# Antibody Recognition of a DUF2835 Domain-Containing Protein

The target is a DUF2835 domain-containing protein from Thiohalophilus sp.

Target sequence: MQQITFSLDLSGGQCEKYYAGRVRYVQVQSDDGRQVRFPARALLPYIGHDGVYGRFVLQLDAGNRLIALERLC

Starting antibody Fv, numbered sequentially along each chain: VH: QVQLVQSGAEVKKPGSSVKVSCKASGYTFTSLYFNWVRQAPGQGLEWIGQISLSDGKTNYNAKFQGRVTITVDKSTTTAYMELSSLRSEDTAVYFCAGETSGSGTGAMFYWGQGTTVTVSS VL: DIQMTQSPSSLSASVGDRVTITCKASQDISNYLAWYQQKPGKAPKFLIYYAKLPAWGVPDRFSGSGSGTDFTLTISSLQPEDFATYFCQQIYSTPWTFGQGTKLEIK

The two are predicted to dock like this:
């Protein structure tokens, strides 16, 4: 199991553009500089009225499949 | 992957109290709201109240204010709902439901299995 | 308090039908609306966020639309497993309130 940490700072409008039907994946830069992507629907539980903000961990299996996306703070 | 597990069914007499627990498991959280929602037999969903895990702030439906107390234990990530002065119309399934947005939007992504509370004489 | 009114209260339909369920709010709630599916004996399942954003694992036949006061849940081609009660919920302000539910029965 691999853990990748990153920050998100997406307004409500930016979140909607991800879901406007054309972007199925969110791409982020991890704290250690890697480009990582995950399914946009994984973000949904963390969306509030003002968007998505905070620190997150992405947990991946040995095949780099998403196990979990979890907010740290 | 967030799981909510509730305490077991209860049979209560009118005038007594019931306390239902809801343990969250999965990854460690700093931004979880527990909501309590009930459903009488054959009826719709009724929100009772919510509590923030991070600061313990509660918000109750005025219908239940004075009879309900919602608490949380951060060390076990467990919420409790206590309803007092029970009446037969309090017979329902009581659900806990979780929200992880961090802002208490009321969007209940995770649901416990429900706890049946029966109030009968 | 924001009142949520669903219609119809119940509905019978056949496999393959297009089904539409409406939800009206007593005030403008922007797009702050969620939809839930509940099967008998089970907890509600989160279906749609912010009026139109499907949750993980929700089949593509489910879609939501609307803003302001009028909202719609559509099932484009009804399947046998869609027999359930559907609830809308405003996520605008406390107290959180639900519509009374729409029971969908398969003919």
């Amino acid at each position: 199991m691999q853990q990748i940490t990153f920050s998100l700072d997406l307004s409500g409008g930016q979140c909607e553009k991800y879901y406007a039907g054309r972007v199925r994946y969110v791409q982020v830069q991890s704290d250690d500089g890697r480009q990582v992507r995950f399914p946009a629907r994984a973000l949904l539980p963390y969306i509030g009225h003002d968007g998505v903000y905070g620190r997150f961990v992405l947990q991946l299996d040995a095949g780099n499949r998403l196990i979990a996306l979890e907010r740290l703070c | 992957q967030v799981q909510l597990v509730q305490s077991g069914a209860e049979v209560k007499k009118p005038g007594s109290s019931v306390k239902v627990s809801c343990k969250a498991s999965g990854y460690t959280f700093t931004s979880l709201y527990f909501n309590w929602v009930r459903q009488a037999p054959g009826q719709g969903l009724e929100w009772i109240g919510q509590i923030s895990l991070s600061d313990g702030k509660t918000n109750y439906n005025a219908k239940f204010q004075g009879r309900v107390t919602i608490t949380v234990d951060k060390s076990t990530t467990t919420a409790y709902m206590e309803l007092s002065s029970l009446r037969s119309e309090d017979t329902a399934v009581y659900f806990c439901a979780g929200e992880t947005s961090g802002s208490g939007t009321g969007a209940m992504f995770y649901w416990g299995q429900g706890t049946t509370v029966t109030v009968s004489s | 308090d924001i009142q949520m009114t669903q219609s119809p209260s119940s509905l019978s339909a056949s496999v393959g039908d297009r089904v539409t369920i409406t939800c009206k709010a007593s005030q403008d709630i922007s797009n702050y609306l969620a939809w839930y599916q509940q099967k008998p004996g089970k907890a509600p399942k989160f279906l749609i966020y912010y009026a139109k954003l499907p949750a993980w694992g929700v089949p593509d036949r489910f879609s939501g639309s609307g803003s302001g006061t009028d909202f719609t849940l559509t099932i484009s081609s009804l399947q046998p497993e869609d027999f359930a009660t559907y609830f809308c919920q405003q996520i605008y302000s406390t107290p959180w309130t639900f519509g009374q539910g729409t029971k969908l029965e398969i003919k």

Every structure and binding effect described here is a computational prediction, not a measurement.

## 1. Heavy-chain T105K

Thr105, in CDR-H3, rests against target Gly48 and His49. Swapped into the starting design, T105K is predicted to impair binding. The mutant yields no reliable bound structure, so poor accommodation of the long, charged lysine is only a conjecture.

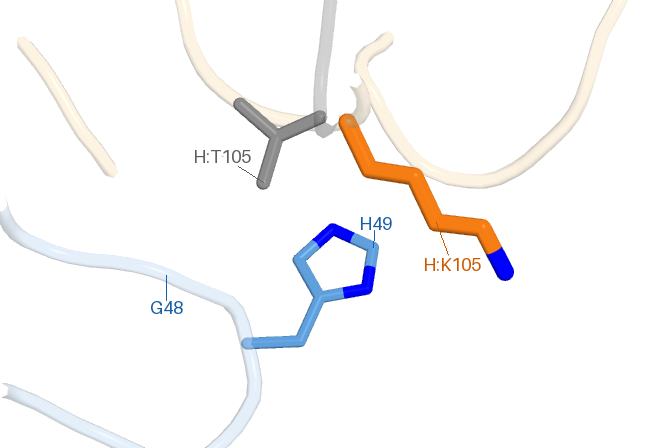
Heavy-chain T105K near target Gly48 and His49, with the old side chain gray, the new one orange and target residues blue. Each close-up shows one of several predicted models, with close polar atoms joined by dashes; only those that persist from model to model count as bonds in the text.

## 2. Heavy-chain F29L/S31N

In CDR-H1, Phe29 grazes target Glu70 and Ser31 grazes target Arg71. F29L/S31N is expected to leave the antibody about as potent a binder as before. Asn31 settles against Arg71 while Leu29 makes no lasting contact, apparently a minor exchange. Neither is kept.

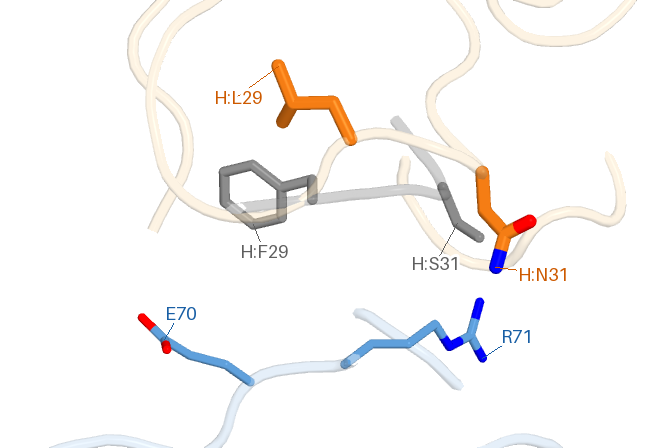
Heavy-chain F29L/S31N with target Glu70 and Arg71.

## 3. Heavy-chain F29L/E99D

The substitution at Phe29, beside target Glu70, is now paired with one at CDR-H3 Glu99, which has no persistent target contact. The predicted effect on binding is neutral. Neither new residue engages the target, although heavy-chain Tyr27 reaches target Val57. Both positions seem peripheral, and the starting design stands.

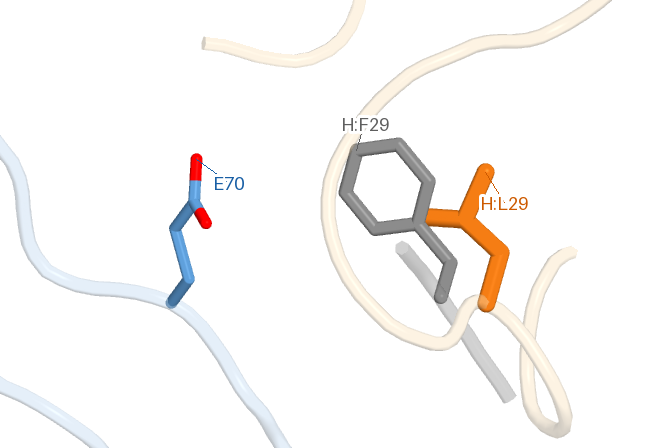
Heavy-chain F29L near target Glu70.

## 4. Heavy-chain Y27R/light-chain L53W

Heavy-chain Tyr27 (CDR-H1) lies against target Glu70, and light-chain Leu53 (CDR-L2) against target Tyr19 and Leu44. With both substitutions in place, the mutant far outperforms the starting design in predicted binding and becomes the best design so far.

Arg27 forms a salt bridge with Glu70. Trp53 spreads across target Tyr18, Tyr19, Ala40, Arg41, Leu44 and Ile47, while neighboring light-chain Tyr50 and Pro54 give up some packing. Charge pairing and the indole's broad nonpolar face may both help, but this mutant cannot separate them.

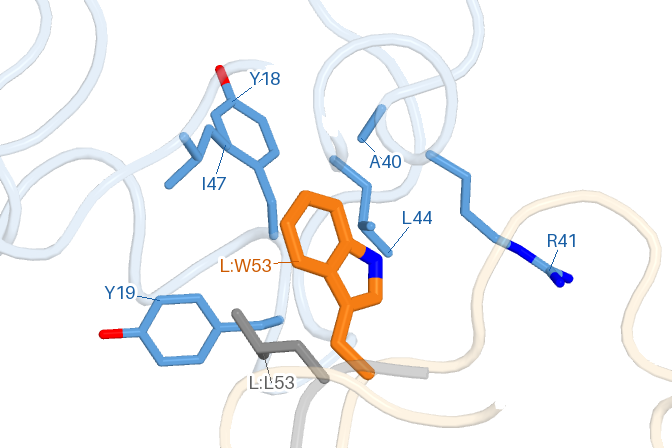
Light-chain L53W among target Tyr18, Tyr19, Ala40, Arg41, Leu44 and Ile47.

## 5. Heavy-chain S31P/Y110F

Ser31 now hydrogen-bonds to target Arg71, and CDR-H3 Tyr110 skims target Pro45. Introduced into the best design so far, S31P/Y110F weakens predicted binding. Phe110 packs against Pro45, but Pro31 loses Arg71. The heavy-chain Arg27 salt bridge and Ser101 bond to Arg71 also disappear, perhaps because proline constrains CDR-H1.

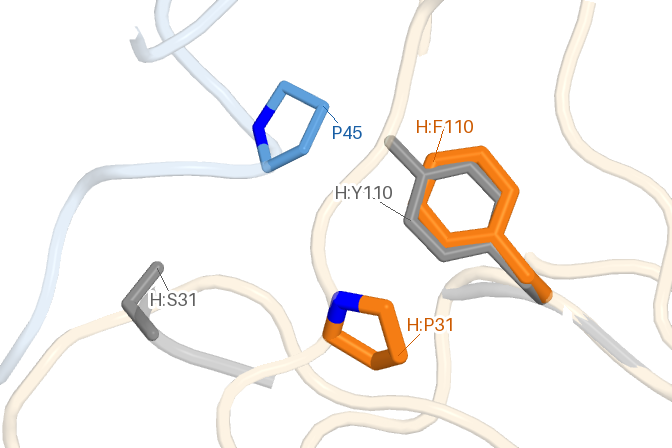
Heavy-chain S31P/Y110F with target Pro45, the old binder overlaid on the new pose.

## 6. Light-chain Y32F/Y50R

Tyr32 (CDR-L1) touches target His49. Tyr50 (CDR-L2) packs against target Tyr19 and His49, hydrogen-bonding to His49 and the Gly48–His49 backbone. Y32F/Y50R is expected to make a far less potent binder. Phe32 retains its contact, but Arg50 turns to target Glu16 and Tyr19. Its new salt bridge probably cannot repay the lost hold on the His49 loop.

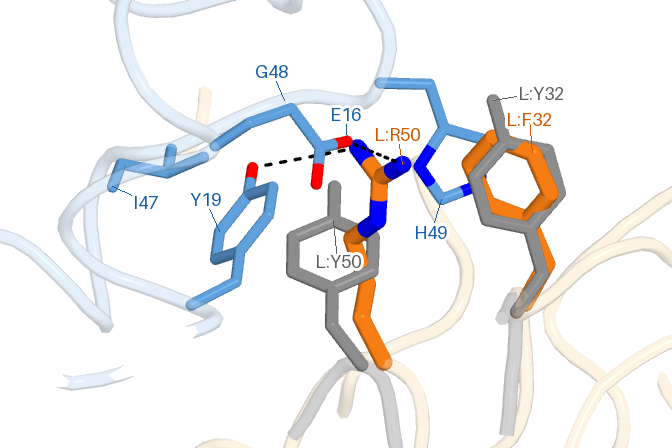
Light-chain Y32F/Y50R with target Glu16, Tyr19, Gly48 and His49.

## 7. Heavy-chain G102N

Gly102, in CDR-H3, makes only glancing contact with target Arg71. The computed effect of G102N on binding is favorable, and it is carried forward. Asn102 packs against target Tyr53 and hydrogen-bonds to its backbone, an anchor that likely explains the gain. The improvement comes even though heavy-chain Arg27 trades its salt bridge for a hydrogen bond to target Tyr46, and heavy-chain Ser31 and Ser101 lose their bonds to Arg71.

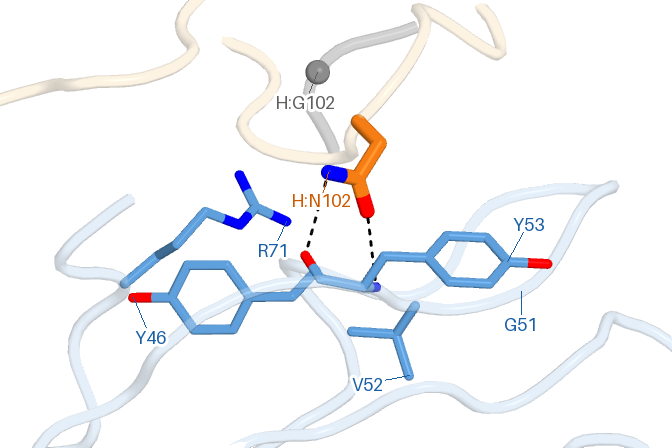
Heavy-chain G102N near target Tyr46, Tyr53 and Arg71.

## 8. Heavy-chain T100S

Thr100, in CDR-H3, packs against target Tyr46 and hydrogen-bonds to the Pro45 backbone, while its own backbone bonds to target Arg71. With T100S, predicted binding falls far below that of the best design so far. No dependable structure emerges. Serine retains the hydroxyl, so threonine's methyl group may supply packing or orient the loop.

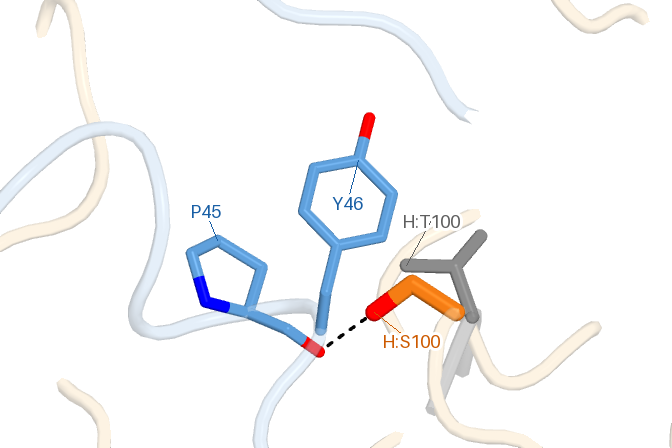
Heavy-chain T100S beside target Pro45 and Tyr46.

## 9. Heavy-chain S101N/N102L

Ser101 bonds backbone to backbone with target Pro45, and Asn102 holds target Tyr53. S101N/N102L is predicted to impair binding. Asn101 preserves the backbone bond and adds contact with target Tyr46, but Leu102 leaves Tyr53 for Arg71. Loss of the amide anchor is the likelier cause.

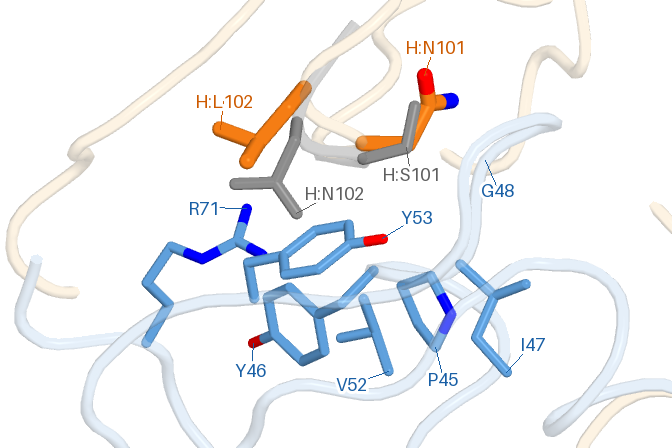
Heavy-chain S101N/N102L with target Pro45, Tyr46, Tyr53 and Arg71.

## 10. Heavy-chain T30S/light-chain N31H

Heavy-chain Thr30 (CDR-H1) contacts target Cys73, and light-chain Asn31 (CDR-L1) brushes target Tyr19. The pair is expected to yield a more potent binder, and both substitutions are retained. Ser30 only skirts target Arg71 and Cys73, whereas His31 packs against and hydrogen-bonds to Tyr19. Heavy-chain Arg27 also regains its salt bridge. The polar, aromatic imidazole plausibly suits a tyrosine partner, though its contribution is not isolated.

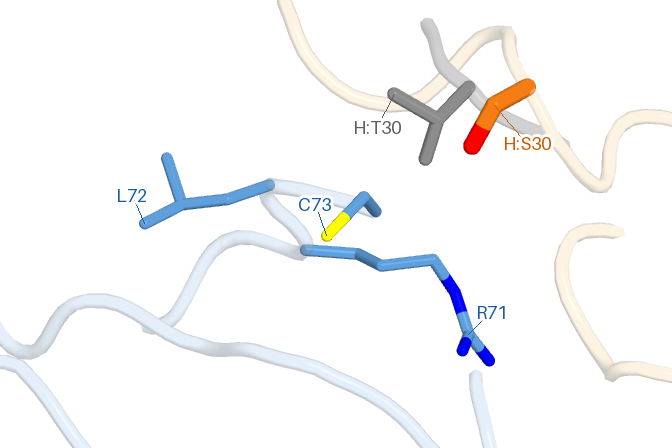
Heavy-chain T30S near target Arg71 and Cys73.

## 11. Heavy-chain F109Y/light-chain Y50V

Heavy-chain Phe109 (CDR-H3) covers target Leu44 and Pro45, while light-chain Tyr50 links target Tyr19 with Gly48 and His49. The predicted effect on binding is strongly unfavorable. Tyr109 keeps its packing, but Val50 reaches only Tyr19. Light-chain His31 loses Tyr19, and the heavy-chain Arg27 salt bridge breaks. As with Arg50, release of the His49 loop is the leading suspect.

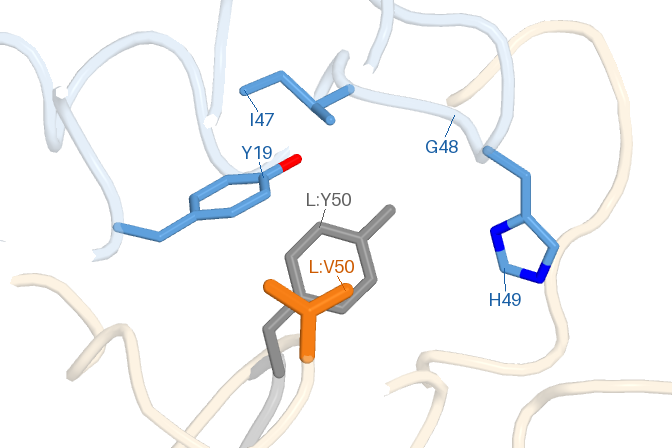
Light-chain Y50V with target Tyr19, Gly48 and His49.

## 12. Light-chain W53I

Trp53 spans the target patch formed by Tyr18, Tyr19, Ala40, Arg41, Leu44 and Ile47. Carrying W53I, the mutant greatly underperforms the best design so far in modelled binding. Ile53 touches only Tyr19 and Leu44, and light-chain His31 disengages. This single substitution suggests that the site needs the breadth of a ring as well as hydrophobicity.

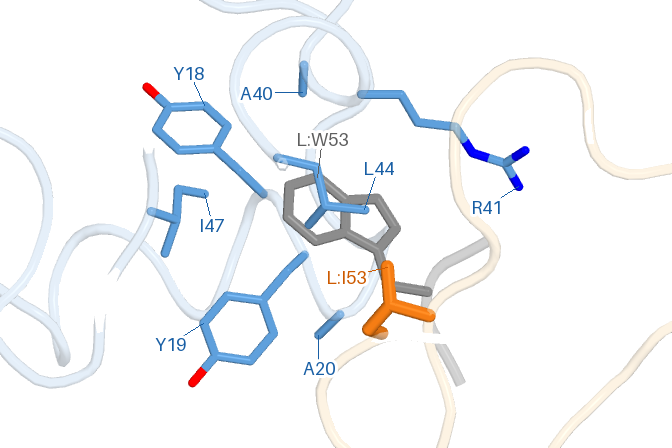
Light-chain W53I against target Tyr18, Tyr19, Arg41 and Leu44.

## 13. Light-chain Y32T/K52I

Tyr32 lies against target His49, and CDR-L2 Lys52 against target Ala20. Y32T/K52I sharply reduces predicted binding. Thr32 still meets His49, but Ile52 makes no stable contact, and light-chain His31 and Tyr50 both lose target Tyr19. Either substitution might unsettle these adjoining loops.

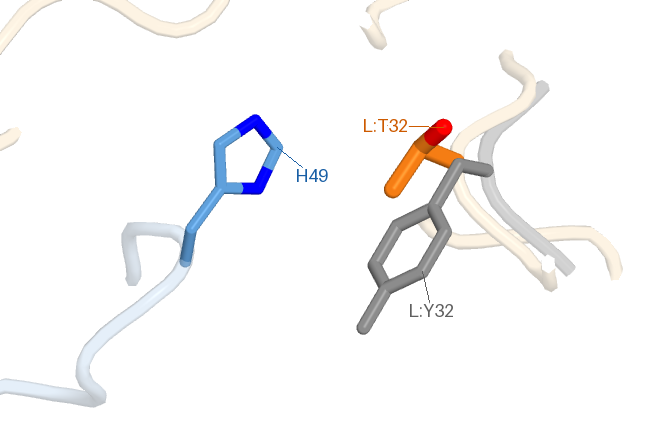
Light-chain Y32T beside target His49.

## 14. Heavy-chain T105D/light-chain Y49S

Heavy-chain Thr105 contacts target Gly48 and His49. Light-chain framework Tyr49 packs against target Leu44 and Ile47 and hydrogen-bonds to the Ile47 backbone. The mutant is expected to bind much less potently. Asp105 adds a bond to the His49 backbone, but Ser49 loses Ile47 and light-chain Tyr50 releases His49. Serine is probably too short, although the new charge may share the blame.

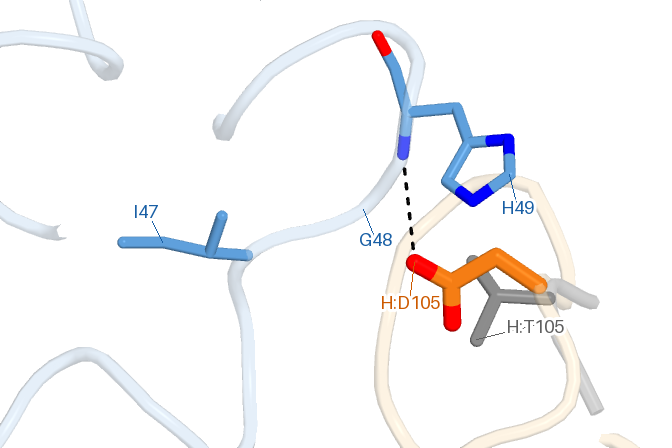
Heavy-chain T105D with target Ile47, Gly48 and His49.

## 15. Heavy-chain S101G/N102T

Ser101 bonds to target Pro45, and Asn102 to target Tyr53. The computed effect of S101G/N102T on binding is markedly unfavorable. Gly101 keeps the backbone bond, but Thr102, like leucine, abandons Tyr53 for Arg71, and heavy-chain Thr100 loses its bond to Arg71. Glycine's flexibility may compound the missing amide.

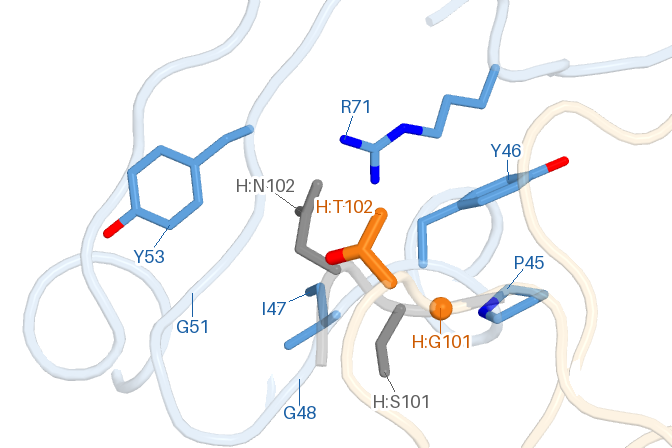
Heavy-chain S101G/N102T near target Pro45, Tyr53 and Arg71.

## 16. Heavy-chain R27K/F109M

Arg27 pairs with target Glu70, and Phe109 covers target Leu44 and Pro45. With R27K/F109M, the mutant trails the best design so far in predicted binding. Lys27 maintains the salt bridge and Met109 touches the same residues, so the contacts do not explain the decline.

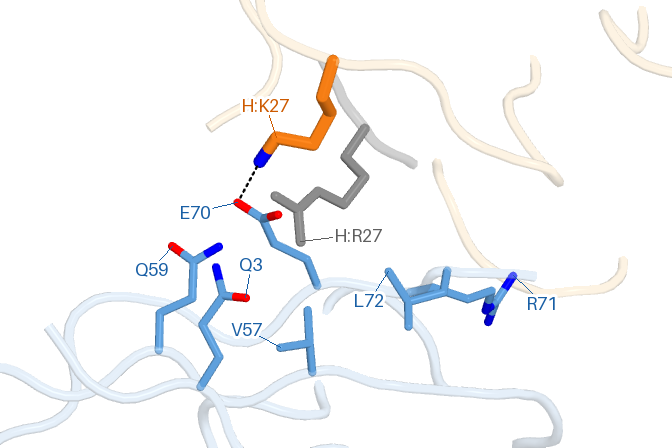
Heavy-chain R27K near target Val57, Glu70 and Arg71.

## 17. Heavy-chain R27Y/light-chain W53L

These substitutions restore the starting residues at heavy-chain Arg27, opposite target Glu70, and light-chain Trp53, on the patch around target Tyr19. The reversal is predicted to impair binding severely. Tyr27 cannot form the salt bridge, and Leu53 reaches only target Tyr18, Tyr19 and Leu44. A new salt bridge between light-chain Asp60 and target Arg41 apparently fails to compensate, consistent with the value of tryptophan inferred from W53I.

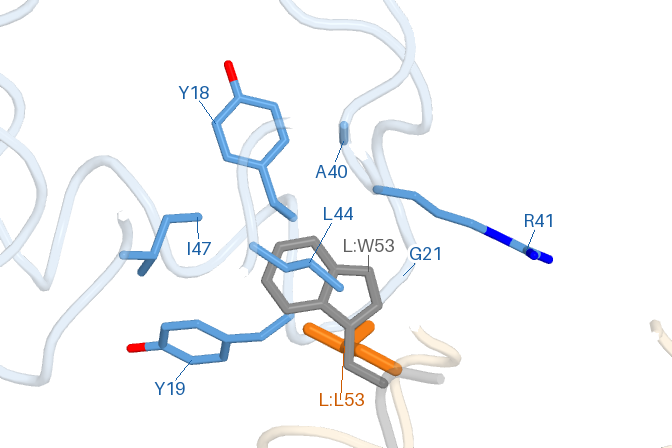
Light-chain W53L with target Tyr18, Tyr19, Arg41 and Leu44.

## The resulting design

The overall best is mutant 10, combining heavy-chain Y27R/T30S/G102N with light-chain N31H/L53W. It is predicted to bind far better than the starting antibody, through a confidently modelled interface.

Final sequence: VH: QVQLVQSGAEVKKPGSSVKVSCKASGRTFSSLYFNWVRQAPGQGLEWIGQISLSDGKTNYNAKFQGRVTITVDKSTTTAYMELSSLRSEDTAVYFCAGETSNSGTGAMFYWGQGTTVTVSS VL: DIQMTQSPSSLSASVGDRVTITCKASQDISHYLAWYQQKPGKAPKFLIYYAKWPAWGVPDRFSGSGSGTDFTLTISSLQPEDFATYFCQQIYSTPWTFGQGTKLEIK

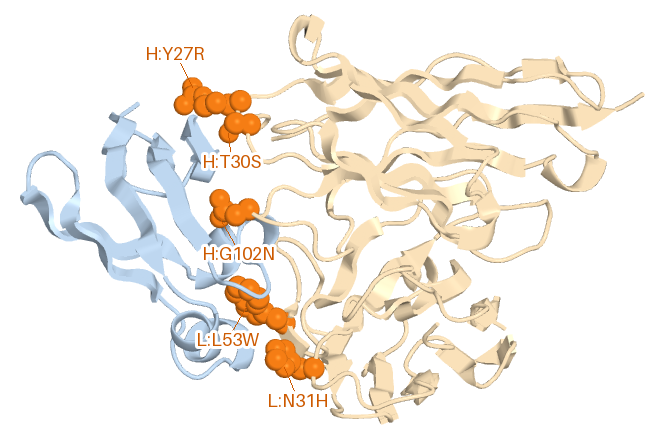
The final complex, with the target pale blue, the antibody pale orange and side chains that differ from the start as orange spheres.

## What the target asks of a binder

The predictions favor aromatic light-chain residues: a broad tryptophan at 53 over the target's Tyr19–Leu44 patch and, on evidence from paired substitutions, tyrosines at 49 and 50, whose rings and hydroxyls hold the Ile47–His49 loop. Light-chain His31 against target Tyr19 and Tyr32 against target His49 appear to support them.

In the heavy chain, they favor threonine at 100 beside target Pro45 and Tyr46, and asparagine at 102 for the Tyr53 backbone. Less certainly, they favor arginine at 27 opposite target Glu70, phenylalanine at 109 over Leu44 and Pro45, and uncharged threonine at 105.

They argue against shrinking the light-chain aromatics, removing even a methyl group from heavy-chain Thr100, or trading the hydrogen bonds to the target's His49 loop for a salt bridge elsewhere.